A glutamine sat midway along a helix of the target, a response regulatory domain-containing protein, with acidic, basic and aromatic side chains from a 72-residue, three-helix minibinder gathered around it. All structures and binding effects described here were computed, and none was measured in a laboratory.

The target sequence: MYRLNVVIYQTRPAQQISLHQACNAQGIFNVRIADNLAIATILLASRRAPDLLILDHAMPSADGIQLLQQLSVTCPSTALLLIGQPRPAQVDIVQQARQKGLWVVNELAWPLSMPALQRTLQRVGGSRYKPAVSDFQTVMMRAHAH

The starting binder: GLRGLARIIHRPLRRIRRALERQPDDSPRARRLVRIMYRLLRIDDRLNRRLFRRDPGFARLRRRFFEAFQRE

Predicted structure:
Amino acid sequence: MYRLNVVIYQTRPAQQISLHQACNAQGIFNVRIADNLAIATILLASRRAPDLLILDHAMPSADGIQLLQQLSVTCPSTALLLIGQPRPAQVDIVQQARQKGLWVVNELAWPLSMPALQRTLQRVGGSRYKPAVSDFQTVMMRAHAH
Amino acid sequence: GLRGLARIIHRPLRRIRRALERQPDDSPRARRLVRIMYRLLRIDDRLNRRLFRRDPGFARLRRRFFEAFQRE
Repeated sequence: MYRLNVVIYQTRPAQQISLHQACNAQGIFNVRIADNLAIATILLASRRAPDLLILDHAMPSADGIQLLQQLSVTCPSTALLLIGQPRPAQVDIVQQARQKGLWVVNELAWPLSMPALQRTLQRVGGSRYKPAVSDFQTVMMRAHAH
Repeated sequence: GLRGLARIIHRPLRRIRRALERQPDDSPRARRLVRIMYRLLRIDDRLNRRLFRRDPGFARLRRRFFEAFQRE
């Protein structure tokens, strides 16, 4: 059984719970949560780079830029998933990530589409990911935010 | 059984999420709720390690938990 390692950068506790439970609903149980940049930096510097980093799209631009710089140096193969809406006047984090050669695998809105999340996990894990419930693909039909 | 234990954790987590949505993120009440949340998430993680992940009933239960979270 394949186990994806997921790190979540999310400052809002209510959304931390939702993301943890969404990952669990997809059969992802190796999930770590960073509620601030310092913890995120530590988790990304660990011995094993995560397979997926889930970013709060509404995070402060300075945090995003700093995380992307660290990723490009230390974990350039980590996939990036942006969730939520960017703040007005926020730097385009997706474009910044792509300019650094990082893989933005998807951008999702709240509330999360479980079929879209499942497709994202399949892209990240390929044949290594086996979803716990295969029928999620047909139940939730929310479009990507972008 | 083991699924009953998962239900015991889900309802407090949902209640905490709702309460946190109604609080400023850094209020004293929010800080207390976050401590309880963190304990519950650690218990949930231990529960997942103890259960068979390919159990269809367990996977359906987790799906229902998440759907409940999204409704409110």

That glutamine, Q21, made hydrogen bonds with the binder's D44 and R62 and touched its F66 and F69. Binder helix 1 lay against target P13, A14 and I17, helix 2 ran past H20, N24 and F29, and helix 3 reached L112 and M114. Each trial was built on and compared with the baseline, the best design so far.

Carrying D45L+F58L, the binder in trial 1 was predicted to bind far worse than the baseline. No reliable bound pose emerged. D45, on helix 2, had hydrogen-bonded to target H20, which a leucine side chain cannot do. F58, on helix 3, had no consistent target contact but may have supported the fold, so either mutation could have been responsible.

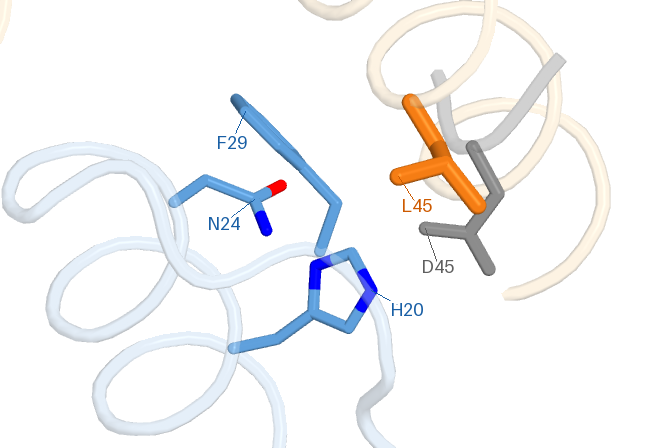
D45L beside target H20, N24 and F29, with the old side chain in gray, the new one in orange and target residues in blue. Each close-up shows one of several predicted models, with close polar atoms joined by dashes; only those that persist from model to model count as bonds in the text.

In trial 2, N48W+R63Y reduced predicted binding. On helix 2, N48 had hydrogen-bonded to target N24 and rested on F29, whereas tryptophan only grazed F29. On helix 3, R63Y exchanged a salt bridge with target D135 and contact with V139 for packing against M114, F136 and M140. Binder D45 also lost its bond to target H20, so the new hydrophobic contacts may not have repaid the polar losses.

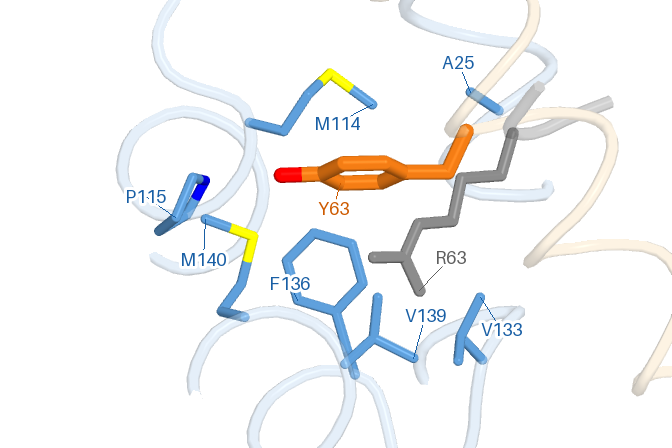
R63Y with target M114, F136, V139 and M140.

Trial 3, D25M+M37W, seemed to hurt modelled binding badly. The binder's loop residue D25 had formed a salt bridge with target R12, and M37 on helix 2 had leaned on target I17. With that charge removed and a bulky ring added, the binder could not be placed with confidence, leaving no new contacts to interpret.

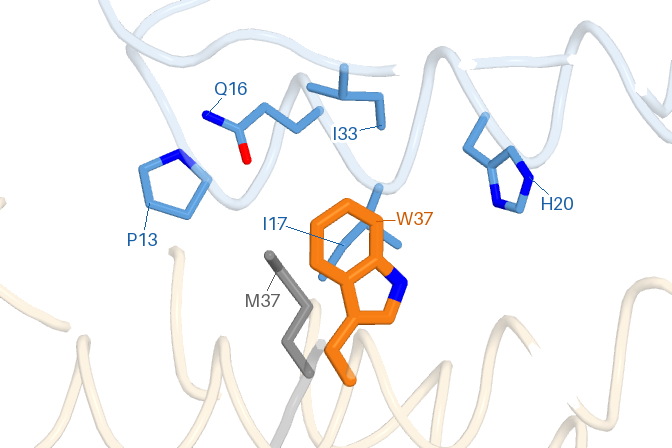
M37W near target P13, Q16 and I17.

With N48V in trial 4, the predicted interface was worse than the baseline's. Valine kept the contact with target F29 but had no amide to bond with N24. Farther away, binder D25, F66 and F69 lost touch with target R12, L112 and Q21, respectively, so the cost may not have been purely local.

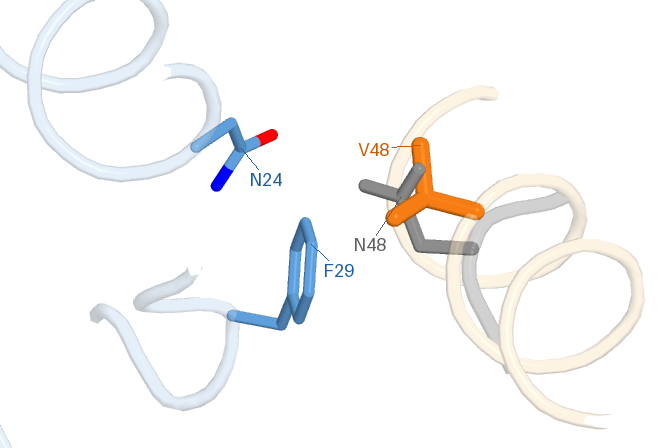
N48V beside target N24 and F29.

Carrying R62E, the binder in trial 5 was expected to bind less well than the baseline. This helix 3 position still touched target A25 but no longer hydrogen-bonded to Q21. The pose shifted, bringing binder R49 near the like-charged target R32 and taking binder F66 and Q70 off target L112. A shorter, acidic side chain apparently could not hold the original arrangement.

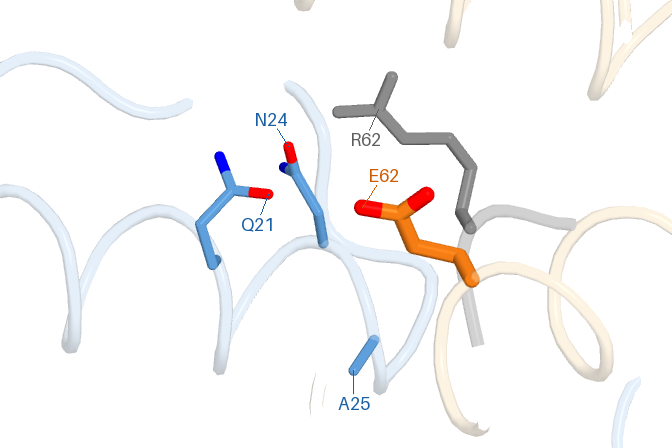
R62E with target Q21, N24 and A25.

In trial 6, D45S greatly boosted predicted binding and became part of the baseline. Serine kept the hydrogen bond to target H20 and added one to N24. Binder Y38 gained contact with target I33, and binder F52 and R63 with target A25, although the binder lost its D25 salt bridge and the bond from N48 to target N24. A small, neutral hydroxyl plausibly let helix 2 settle in without the cost of burying a charge.

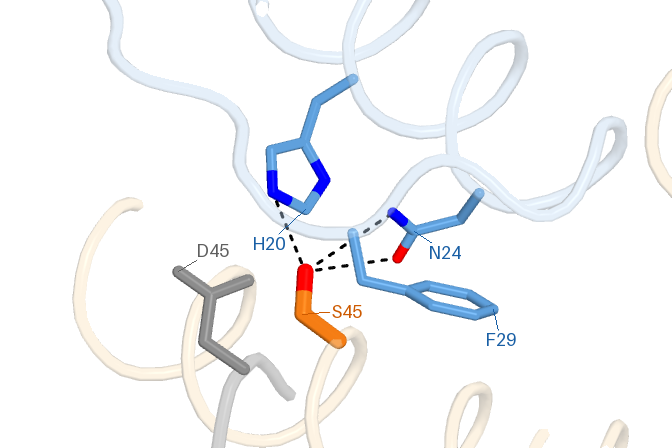
D45S beside target H20, N24 and F29.

Trial 7, A19L+S45Q, seemed to hurt computed binding severely. Position 19, on helix 1, had no lasting target contact before or after. Glutamine kept serine's bonds to target H20 and N24, packed against both and against F29, and bonded to the F29 backbone. However, binder F52 left target A25 and binder E67 left target M114. The longer side chain may have propped the surfaces apart, though A19L could also have contributed.

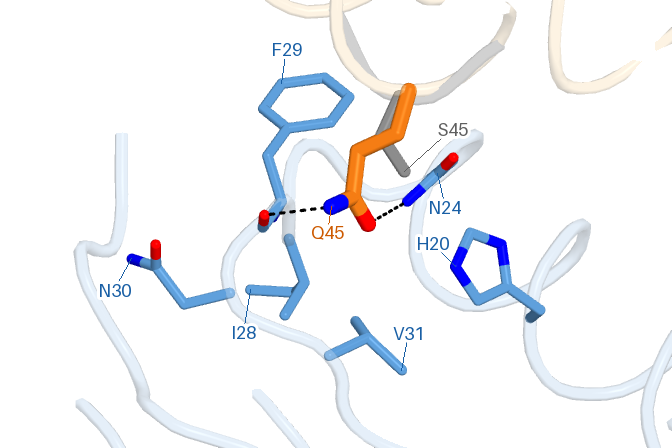
S45Q among target H20, N24 and F29.

With F66W in trial 8, the modelled interface was far worse than the baseline's. Both rings on helix 3 touched target S18, Q21, A22, L112 and M114. Elsewhere, some polar contacts formed, including the binder's D25 salt bridge, but binder S45, R49 and F52 lost their holds on target N24, F29 and A25, respectively. Accommodating the larger ring may have unsettled helix 2.

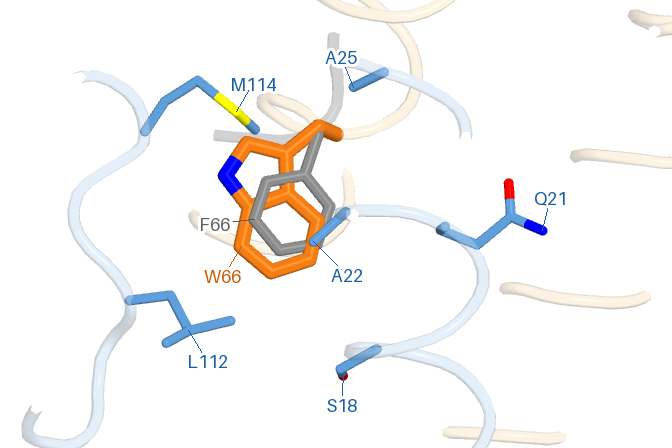
F66W among target S18, Q21, A22, L112 and M114.

Carrying R49A, the binder in trial 9 was greatly impaired in predicted binding. This helix 2 position touched target F29 as either arginine or alanine, so the contacts did not explain the drop.

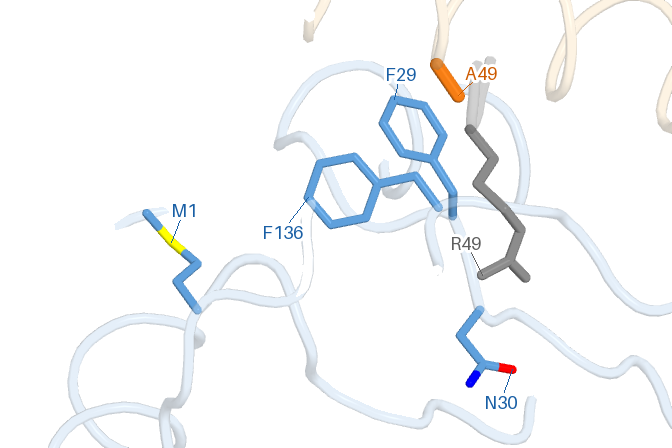
R49A near target M1, F29, N30 and F136.

In trial 10, L20F+L41F sharply reduced expected binding. L20 on helix 1 had rested on target P13, and L41 on helix 2 on target H20. With both turned into phenylalanine, there was no dependable pose. The rigid rings may have been too large, though neither was tested alone.

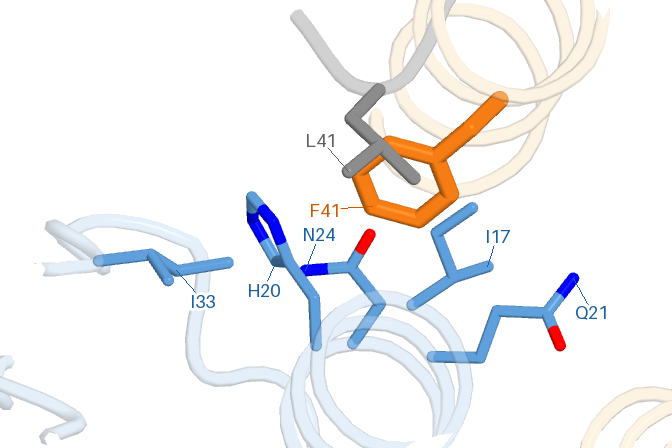
L41F with target I17, H20, Q21, N24 and I33.

Trial 11, H10F, seemed not to matter for predicted binding and was not kept. In the baseline, this helix 1 histidine hydrogen-bonded to target Q21. Phenylalanine lay against Q21 instead, and binder L13 picked up target I17, suggesting a roughly even trade of polar contact for packing.

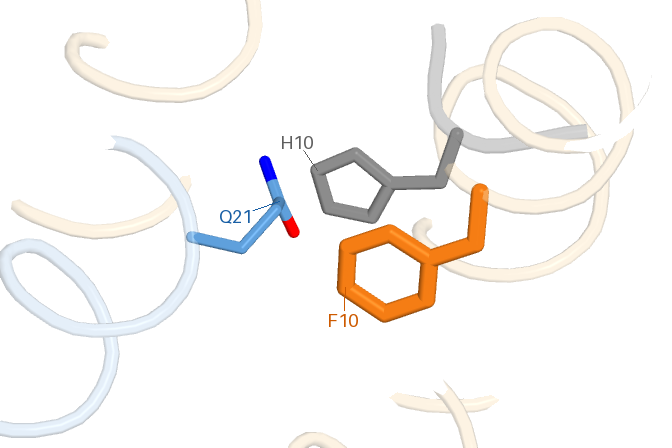
H10F beside target Q21.

With Q70E in trial 12, the computed interface was far worse than the baseline's. Near the end of helix 3, Q70 had nestled against target P111 and L112 and hydrogen-bonded to the L112 backbone. Glutamate gave this up for a bond to target S18. The two side chains are similar in shape, so the added charge or the loss of glutamine's hydrogen-bond donor was the likely cause.

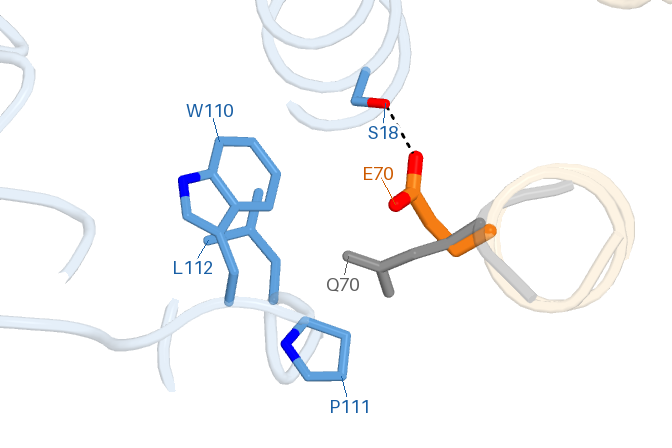
Q70E with target S18, W110, P111 and L112.

Carrying D44E+R62F, the binder in trial 13 improved in predicted binding and became the baseline, with D45S retained. On helix 2, the longer glutamate kept the hydrogen bond to target Q21 and also packed against it. R62F gave up its bond to target Q21 but spread a ring across Q21, N24 and A25. Binder M37 and Y38 gained target Q16, and binder L41 gained target I17, while binder V34, S45 and F52 let go of target P13, H20 and A25, respectively. Fuller packing around the target helix probably helped, but the credit belonged to the pair.

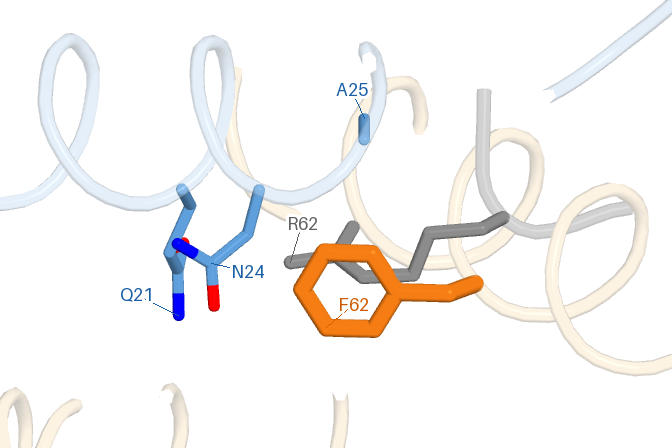
R62F with target Q21, N24 and A25.

In trial 14, R63I+F66W left modelled binding about the same, and the baseline stayed. R63 had touched target M114 and V133, whereas isoleucine met A25, V133, F136 and M140. Tryptophan kept phenylalanine's partners, added target L112 and hydrogen-bonded to S18, while other contacts came and went. F66W had been very costly alone, so either R63I compensated or the newer baseline accommodated the ring better.

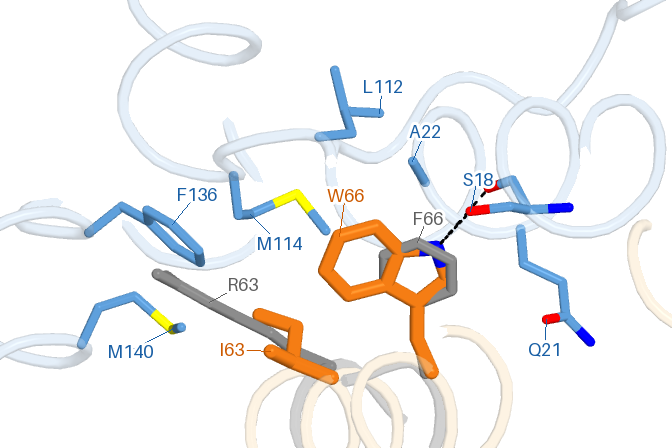
R63I+F66W among target S18, Q21, L112, M114, F136 and M140.

Trial 15, M37S, seemed to make little difference to predicted binding and was not carried forward. Methionine had covered target P13, Q16 and I17, while serine reached only I17. Binder V34 regained target P13 and binder H10 regained its bond to target Q21, perhaps making up for the lost bulk.

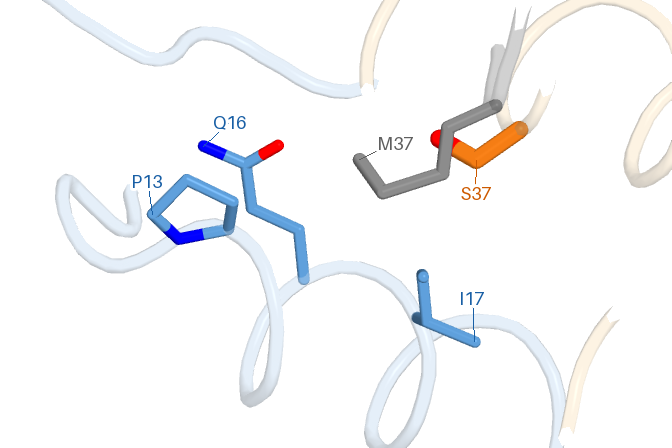
M37S near target P13, Q16 and I17.

With A59S+F66Y in trial 16, the predicted interface was far worse than the baseline's. On helix 3, A59 had sat against target A132, whereas serine merely brushed A25. Tyrosine kept phenylalanine's contacts with target S18, Q21, A22 and M114. Binder S45 switched its bond from target N24 to the F29 backbone, and binder F52 and E67 lost target N24 and M114, respectively. Either new hydroxyl might have been awkward to bury.

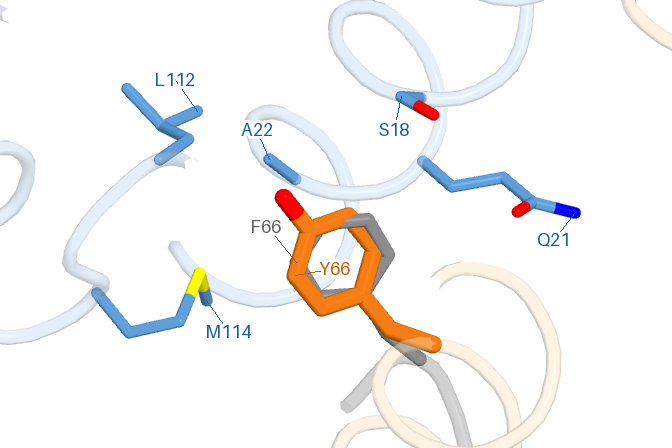
F66Y among target S18, Q21, A22, L112 and M114.

Carrying F66I, the binder in trial 17 was expected to bind worse than the baseline. Isoleucine held on to target Q21 but lost S18, A22 and M114. Binder Q70 moved onto target S18, while binder F52 and A59 lost target A132 and binder F69 lost target I17. The shorter, branched side chain apparently could not span the patch that the ring had covered.

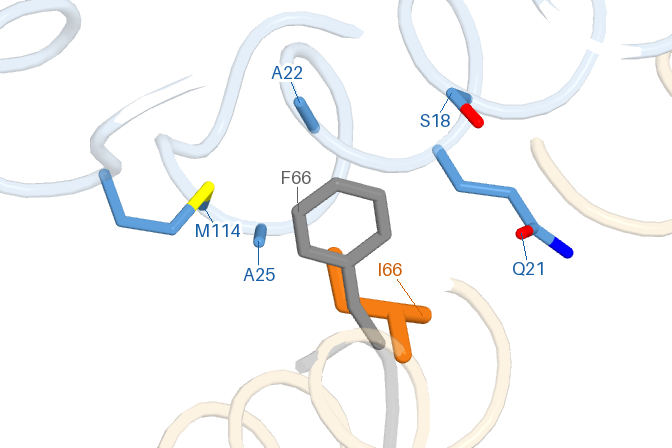
F66I among target S18, Q21, A22, A25 and M114.

The best design overall came from trial 13. It carried D44E+D45S+R62F, had a confidently modelled interface and was predicted to bind far better than the starting binder.

Its sequence: GLRGLARIIHRPLRRIRRALERQPDDSPRARRLVRIMYRLLRIESRLNRRLFRRDPGFARLFRRFFEAFQRE

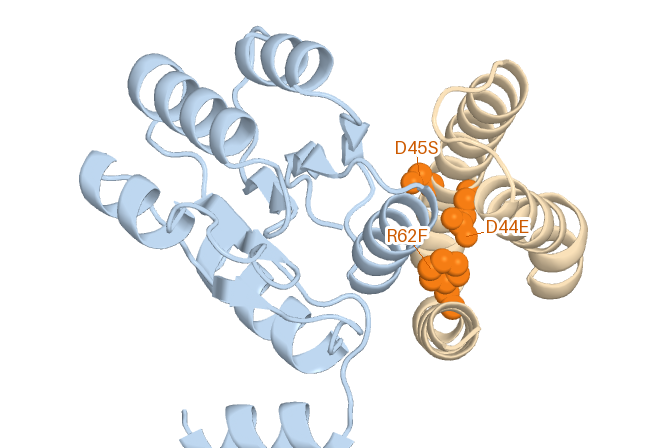
The whole final complex, with the target in pale blue, the binder in pale orange and the side chains of D44E+D45S+R62F as orange spheres.

Overall, the predictions favored a binder that wrapped the target helix around Q21 and N24, mainly with its helices 2 and 3. The clearest preference was for a small, neutral, polar serine at binder position 45, facing target H20 and N24. Around target Q21, the favored combination was glutamate at binder position 44 with phenylalanine at 62. Phenylalanine was also the safest choice at binder position 66, spanning target S18, Q21, A22 and M114. On either side, the predictions favored keeping binder N48 and R49 by target F29, and the neutral amide of binder Q70 against the backbone of target L112. Binder positions 10 and 37 tolerated phenylalanine and serine, respectively.

The predictions argued against glutamate at binder position 62 or 70, valine at 48, alanine at 49, and isoleucine or a lone change to tryptophan at 66. Larger side chains at 20, 37, 41 and 45 also deserved caution, though they were tried only alongside other mutations. Extra contacts alone did not ensure better predicted binding, and this target seemed to prefer side chains sized to fit around its central helix.